Researcher: Which surface of bacterial 3-dehydroquinate dehydratase does the binder cover?

Target: MPHILILNGPNLNRLGKREPDVYGTDTLTDLEQRLFQFAEGIQTELTFFQSNHEGDLIDALHEAEEQYDGIVLNPGAFSHYSYALRDAVAAISIPVIEVHLSNPHAREEFRHRSVIAPVARGQITGLGFEGYKLAISYFMNTNNK

Starting binder: QPTAEIDIYEDDGVPYLRLIYRDSNGDRVEVTFNLDLLPDDDDLEDIMAFLRYVVRVLRERDQ

Predicted starting complex, target first:
Amino acid sequence: MPHILILNGPNLNRLGKREPDVYGTDTLTDLEQRLFQFAEGIQTELTFFQSNHEGDLIDALHEAEEQYDGIVLNPGAFSHYSYALRDAVAAISIPVIEVHLSNPHAREEFRHRSVIAPVARGQITGLGFEGYKLAISYFMNTNNK
Amino acid sequence: QPTAEIDIYEDDGVPYLRLIYRDSNGDRVEVTFNLDLLPDDDDLEDIMAFLRYVVRVLRERDQ
Repeated sequence: MPHILILNGPNLNRLGKREPDVYGTDTLTDLEQRLFQFAEGIQTELTFFQSNHEGDLIDALHEAEEQYDGIVLNPGAFSHYSYALRDAVAAISIPVIEVHLSNPHAREEFRHRSVIAPVARGQITGLGFEGYKLAISYFMNTNNK
Repeated sequence: QPTAEIDIYEDDGVPYLRLIYRDSNGDRVEVTFNLDLLPDDDDLEDIMAFLRYVVRVLRERDQ
């Protein structure tokens, strides 16, 4: 049974309180509950971790290499400037799918570029919580050969 | 009217396969794969099957 790490970066712990026109009113706990129910239906195990600290995310990526079959990473704003996080993703042998809840190209110009994208297997943007489900489905459907 | 486009593009020497879906409200969804990081036993057929699945999910959500 595949085991996927859902790794959420800075400010994702504030979902439901900020920018409801962009992110809606659902919380991080609501996301986790929906993903957990979805994963039960497709025989996939999930572990969740969120941190506002770059070092915690880097450590989690390093530790994940021995424990998980894939990572769904929402790096928050670190996507746009954290070369340290980029190096951590590049250093591990398990696949990473980067996700963003909103379409970064419809927002501030600094959000238009991801420094994670060149070292991630894929990226999904603009689909809210469903983007996480699609990333999990990728690991289940395309890698279960 | 919703639209779905698939292209291959290069950015800073990295080749990407990208699905752009624009829903009935005009909102944009992107799914992108880094072609250099796909597993050796994934072929174009598997990626295209996944992208077709993605389009079905997006169309059902869009109604």

Modeller: An exposed strand, nearby loops and a helix. The binder's third strand pairs with target Gln123 and Thr125, while its helix lies against target Leu134 and Tyr138. All structures and binding effects here are computed, not measured.

Researcher: With the starting binder as the reference, what does p.Glu30Leu + p.Phe33Ile do in that third strand?

Modeller: Computed binding stays about level, so the reference stands. Leu30 keeps the backbone hydrogen bond to target Thr125, which needs no particular side chain, and Ile33 still packs against target Tyr138.

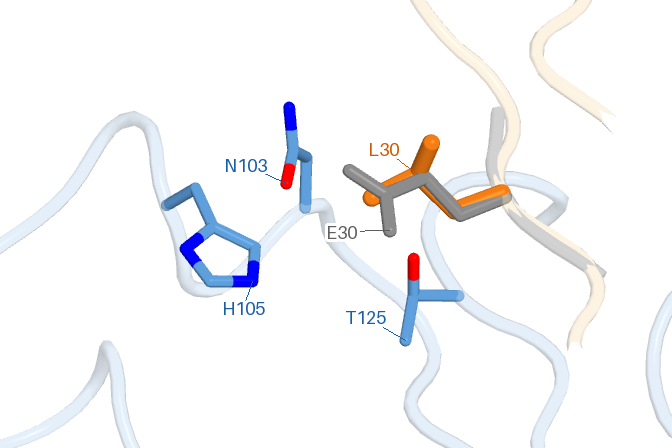
Binder edit p.Glu30Leu near target Asn103, His105 and Thr125, with the old side chain gray, the new orange and target residues blue. In every panel, a dashed line is a polar contact in that particular model; only those that persist from model to model count as bonds in the text.

Researcher: And p.Leu37Ala + p.Asp41Met + p.Asp42Ala, in the following loop and helix?

Modeller: The modelled interaction gets much weaker, with no reliable placement of the binder. In the reference, Leu37 rests on target Val119, Ala120 and Arg121, and Asp41 hydrogen-bonds to target Lys145. Alanine may be too small for that loop surface.

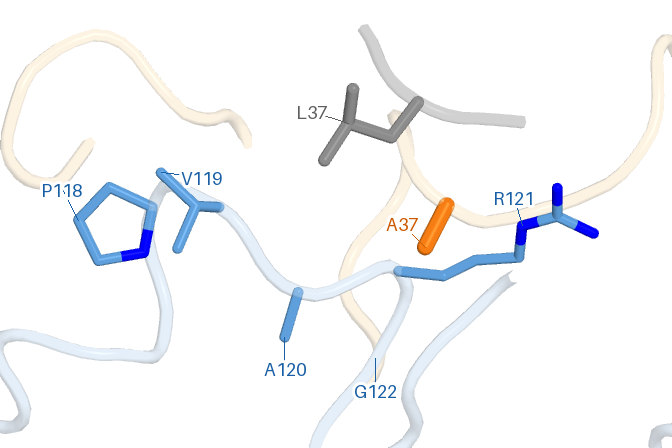
Edit p.Leu37Ala, overlaid on the reference pose, beside target Val119, Ala120 and Arg121.

Researcher: What about p.Asn34Arg in the strand + p.Asp46Met + p.Ile47Met in the helix?

Modeller: This mutant comes out far behind in the prediction, its position uncertain. Asn34 normally hydrogen-bonds to the backbone of target Pro118 and Arg121, and Asp46 forms a salt bridge with target Lys145. Arginine probably fits that loop poorly, and methionine cannot pair charges.

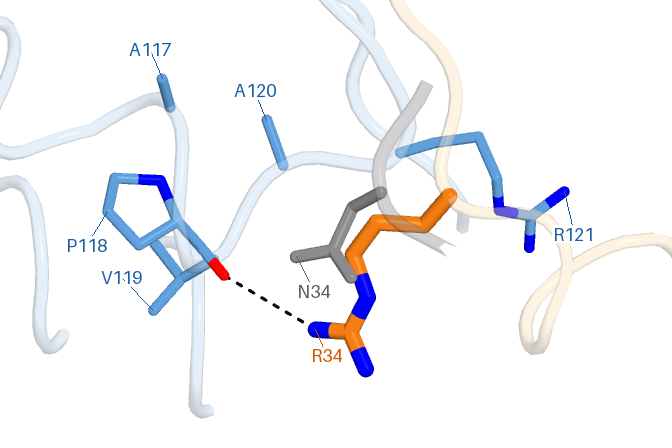
Edit p.Asn34Arg beside target Pro118 and Arg121.

Researcher: How does p.Arg28Tyr + p.Asn34Tyr + p.Asp46His fare?

Modeller: Computed binding goes down sharply. Tyr28, in the third strand, gains packing against target Asn103, and His46 trades the salt bridge for hydrogen bonds to target Tyr138 and Asn141. Tyr34 touches target Ala117 and Pro118 but loses asparagine's hydrogen bonds, which may outweigh the gains.

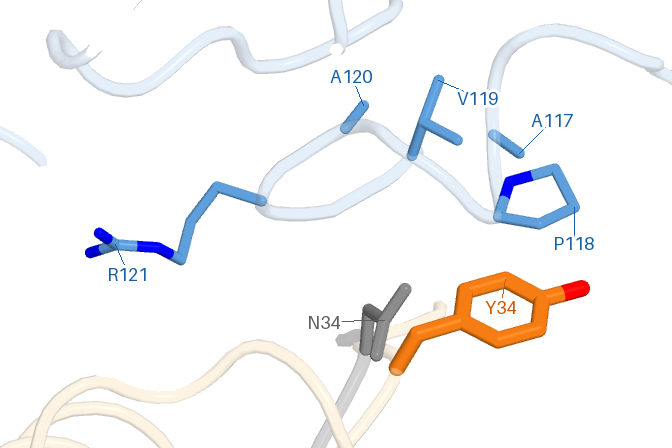
Edit p.Asn34Tyr beside target Ala117, Pro118 and Arg121.

Researcher: And p.Pro39Asp in the loop + p.Asp42Lys + p.Tyr53Ser in the helix?

Modeller: The modelled interaction gets weaker. Pro39 lies against target Arg121 and Tyr53 against target Leu134, whereas none of the new residues holds a lasting contact. Lys42 might also be repelled by target Lys145.

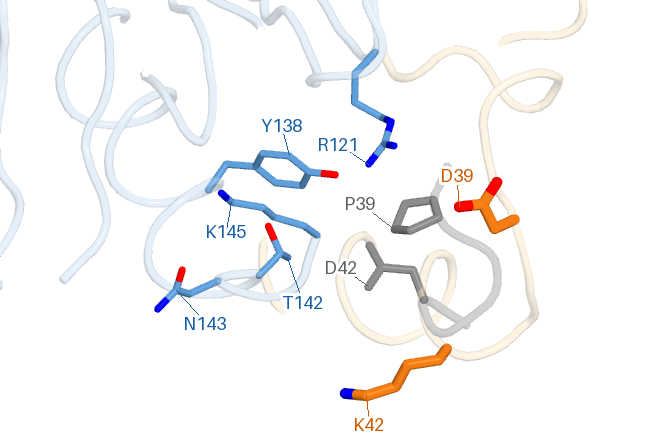
Edits p.Asp42Lys and p.Pro39Asp near target Arg121 and Lys145.

Researcher: What follows from p.Asp11Trp in the first strand + p.Thr32Asn in the third + p.Asp46Tyr?

Modeller: It comes out behind in the prediction. Asn32 adds a hydrogen bond to target Gln123, Trp11 leans on target Arg113, and Tyr46 reaches target Tyr138, Asn141 and Thr142. But both aspartates' salt bridges, to Arg113 and Lys145, vanish, suggesting that bulk is a poor substitute for charge here.

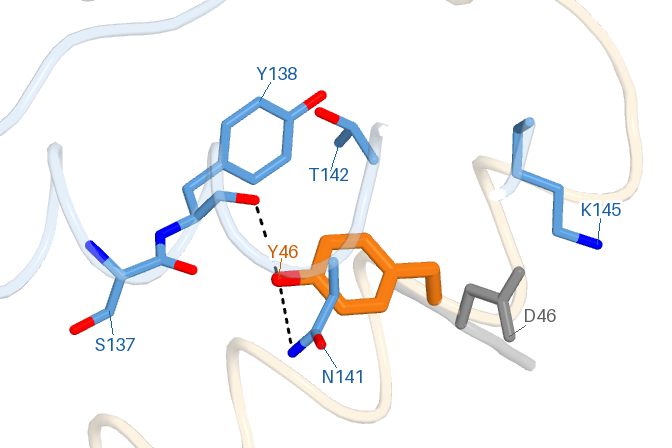
Edit p.Asp46Tyr near target Tyr138, Asn141 and Lys145.

Researcher: And p.Asp42Glu + p.Arg61Leu, at opposite ends of the helix?

Modeller: Computed binding goes up, and this becomes the reference. Asp42 only grazes target Lys145, while the longer Glu42 packs against target Tyr138 and hydrogen-bonds to it. Leu61 keeps arginine's contact with target Leu127 and adds Glu130. Either edit could be responsible.

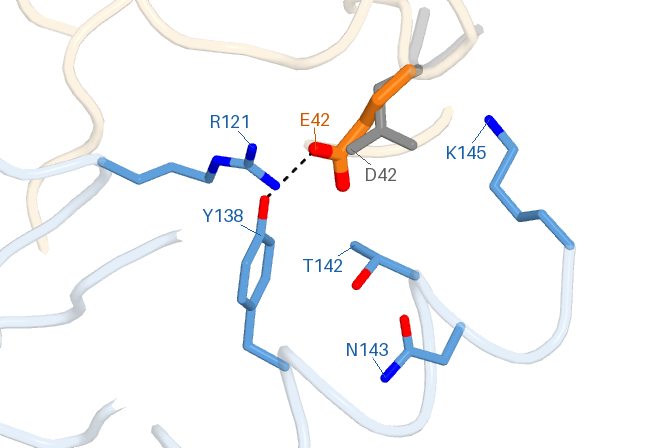
Edit p.Asp42Glu near target Tyr138 and Lys145.

Researcher: What happens with p.Arg28Tyr + p.Val31Tyr + p.Pro39Tyr?

Modeller: The modelled interaction gets far weaker, and no dependable pose emerges. The reference has Val31, in the paired strand, against target Ile124 and Pro39 against target Arg121. A large ring at 31 could crowd the strands apart, though that is inference.

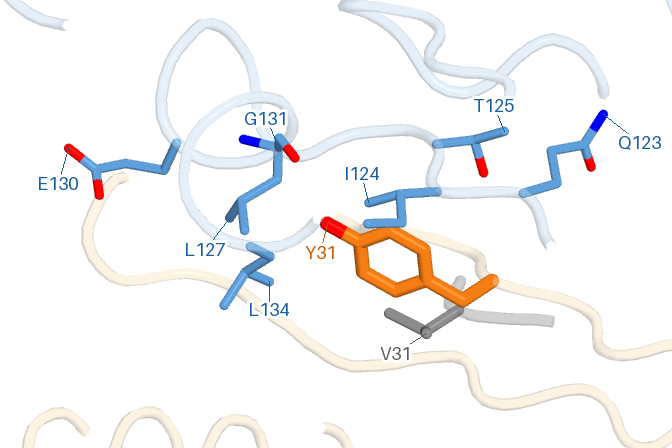
Edit p.Val31Tyr, overlaid on the reference pose, near target Ile124, Leu127 and Leu134.

Researcher: And p.Asn34Val + p.Val57Tyr, the latter in the helix?

Modeller: Computed binding goes down steeply. Tyr57 retains contact with target Leu134 and adds a hydrogen bond to Glu130. Val34 keeps its backbone bond to target Arg121 but has no amide side chain to bond with Pro118's backbone, a plausible cost.

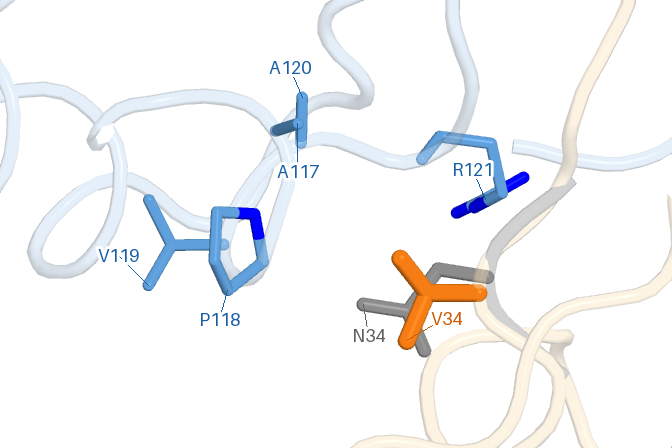
Edit p.Asn34Val beside target Pro118 and Arg121.

Researcher: How about p.Tyr16Lys in the second strand + p.Val29Ile + p.Glu30Phe in the third?

Modeller: The mutant comes out behind in the prediction, for no reason the contacts make clear. Residue 16 only brushes the target either way, Ile29 still meets target Leu127, and Phe30 keeps the strand pairing while adding contact with target Asn103.

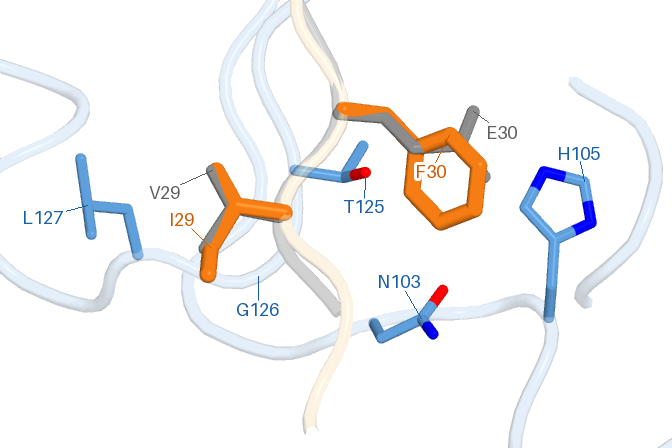
Edits p.Glu30Phe and p.Val29Ile near target Asn103, Thr125 and Leu127.

Researcher: And p.Asn34Asp + p.Leu38Tyr + p.Glu42Trp?

Modeller: The modelled interaction gets much weaker, leaving the binder's placement unresolved. Unlike asparagine, aspartate's side chain cannot donate a hydrogen bond to backbone carbonyls. Trp42 also replaces the glutamate bonded to target Tyr138, while loop residue Leu38 has no stable contact to lose.

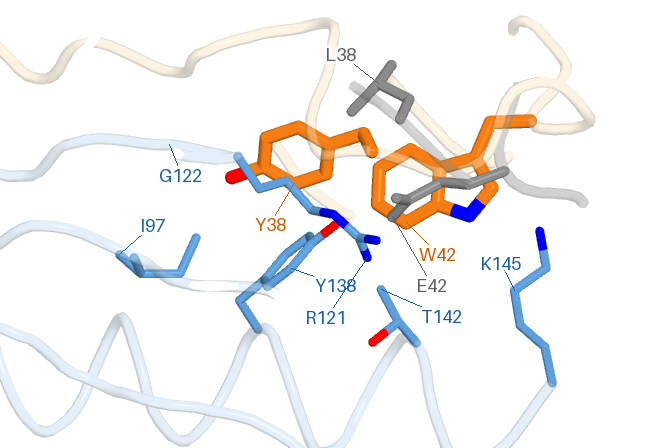
Edits p.Glu42Trp and p.Leu38Tyr, overlaid on the reference pose, near target Arg121 and Tyr138.

Researcher: What does p.Asp12Glu + p.Val29Ile + p.Phe33Arg give?

Modeller: A large drop in computed binding, without a trustworthy pose. The edits at 29 and loop position 12, which faces target Arg113, are conservative. I suspect Arg33 most, since it puts a charge where phenylalanine packs against target Tyr138, near Arg121.

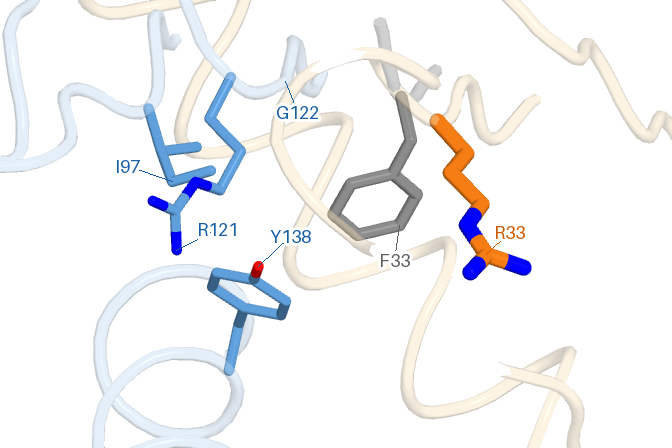
Edit p.Phe33Arg, overlaid on the reference pose, near target Ile97, Arg121 and Tyr138.

Researcher: And p.Phe33Leu + p.Phe50Ile, in strand and helix?

Modeller: It comes out far behind in the prediction. Leu33 hardly reaches target Tyr138, Ile50 keeps that contact but loses target Ser137, and Glu42 lets go of Tyr138. Since isoleucine at 33 is tolerated earlier, the cost may lie in leucine's shape, the smaller residue at 50, or both.

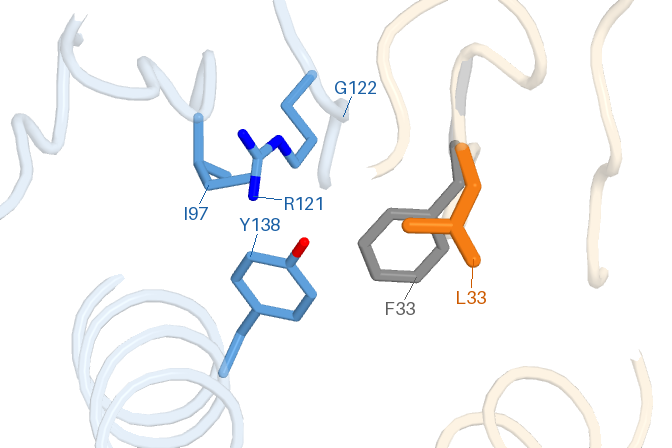
Edit p.Phe33Leu near target Arg121, Gly122 and Tyr138.

Researcher: What about p.Phe50Asn + p.Leu58Tyr, both helical?

Modeller: Computed binding goes down heavily. Tyr58 meets target Leu127 as leucine does, but small, polar Asn50 only skims the helix where phenylalanine covers target Ser137 and Tyr138. That again suggests a need for the ring at 50.

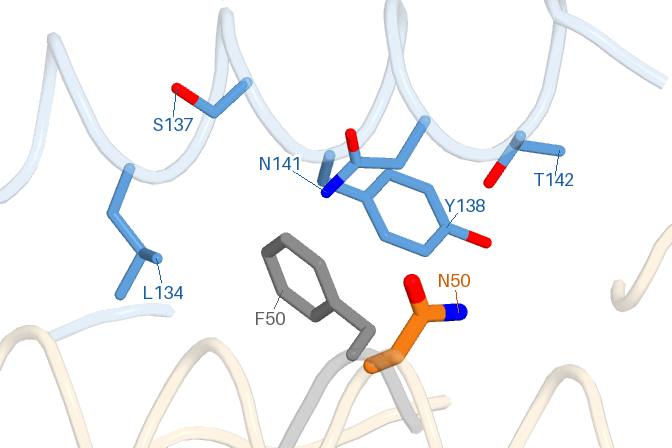
Edit p.Phe50Asn near target Leu134, Ser137 and Tyr138.

Researcher: And p.Val29Gly + p.Leu37Phe + p.Pro39Lys?

Modeller: The modelled interaction gets stronger, making this the reference. Phe37 covers target Val119, Ala120 and Arg121, as leucine does. Asn34 adds hydrogen bonds to the backbone of target Ala117 and Ala120, and Phe50 gains target Leu134. Gly29 and Lys39 give up their packing, and Glu42 leaves Tyr138. The larger ring may seat the loop better, but no edit is isolated.

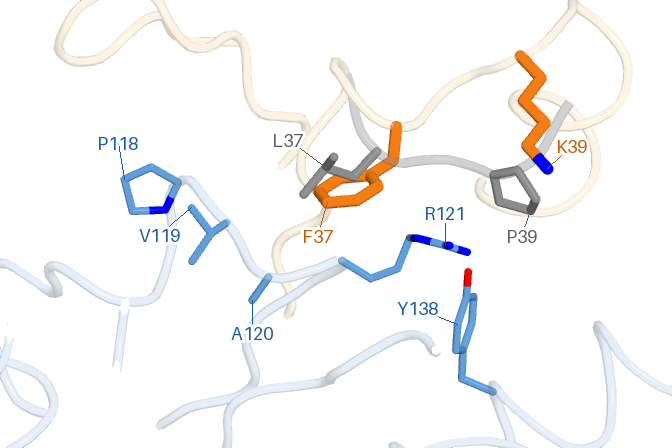
Edits p.Leu37Phe and p.Pro39Lys near target Val119, Ala120 and Arg121.

Researcher: How does p.Val14Thr, in the second strand, + p.Asn34Pro compare?

Modeller: It comes out behind in the prediction. Residue 14 grazes target Pro118 either way. Proline, lacking both a backbone NH and an amide side chain, loses all of Asn34's hydrogen bonds and merely rests against target Arg121. Asp46's salt bridge also goes.

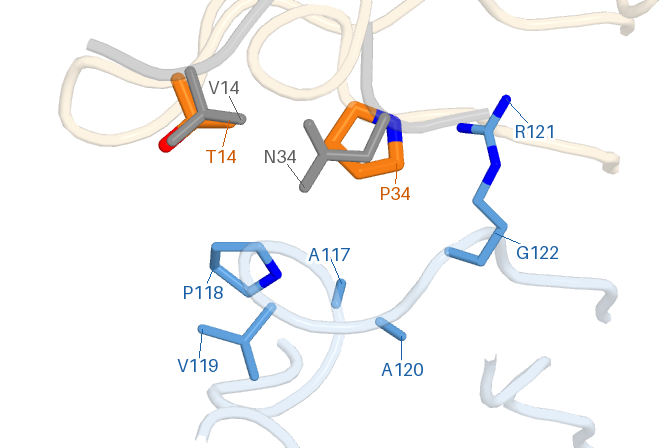
Edits p.Asn34Pro and p.Val14Thr near target Ala117, Pro118 and Arg121.

Researcher: And p.Val14Thr + p.Thr32Ser?

Modeller: Computed binding is essentially unchanged, and the reference stays. Ser32 preserves the backbone pairing with target Gln123, though Asn34 loses its bond to target Ala120. Thr14 appears harmless, which points to proline in the previous mutant.

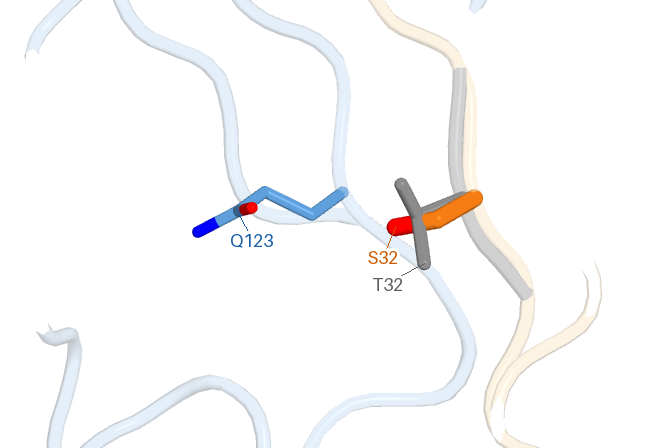
Edit p.Thr32Ser beside target Gln123.

Researcher: Which design is best overall?

Modeller: The one carrying p.Val29Gly + p.Leu37Phe + p.Pro39Lys + p.Asp42Glu + p.Arg61Leu. It comes out far ahead of the start in the prediction, with a confidently modelled interface.

Final binder: QPTAEIDIYEDDGVPYLRLIYRDSNGDRGEVTFNLDFLKDDEDLEDIMAFLRYVVRVLRELDQ

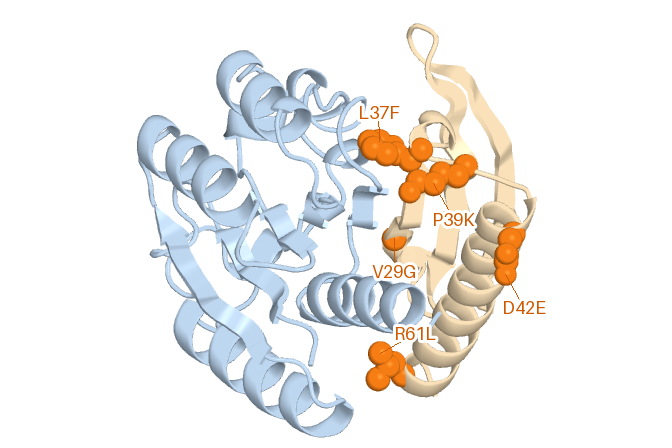
The final complex, with the target pale blue, the binder pale orange and side chains differing from the start as orange spheres.

Researcher: So what does this target want from a binder?

Modeller: The predictions favor backbone pairing from binder residues 30 and 32 to target Thr125 and Gln123, with some freedom of side chain, and compact Val31 against target Ile124. They favor asparagine at 34 for bonding to the target loop's backbone, and a large hydrophobic residue at 37 to cover that loop.

Around target Tyr138, they favor phenylalanine or isoleucine at 33 and phenylalanine at 50. Binder Val54, Val57, Leu58 and Leu61 supply nonpolar packing along target Leu134, Leu127 and Glu130, while Asp11, Asp43 and Asp46 pair with target Arg113 and Lys145.

They disfavor replacing Asn34, shrinking 37 or 50, putting charge at 33 or bulk at 31, and trading salt bridges for aromatic contacts. Because every mutant combines edits, these preferences remain inferences.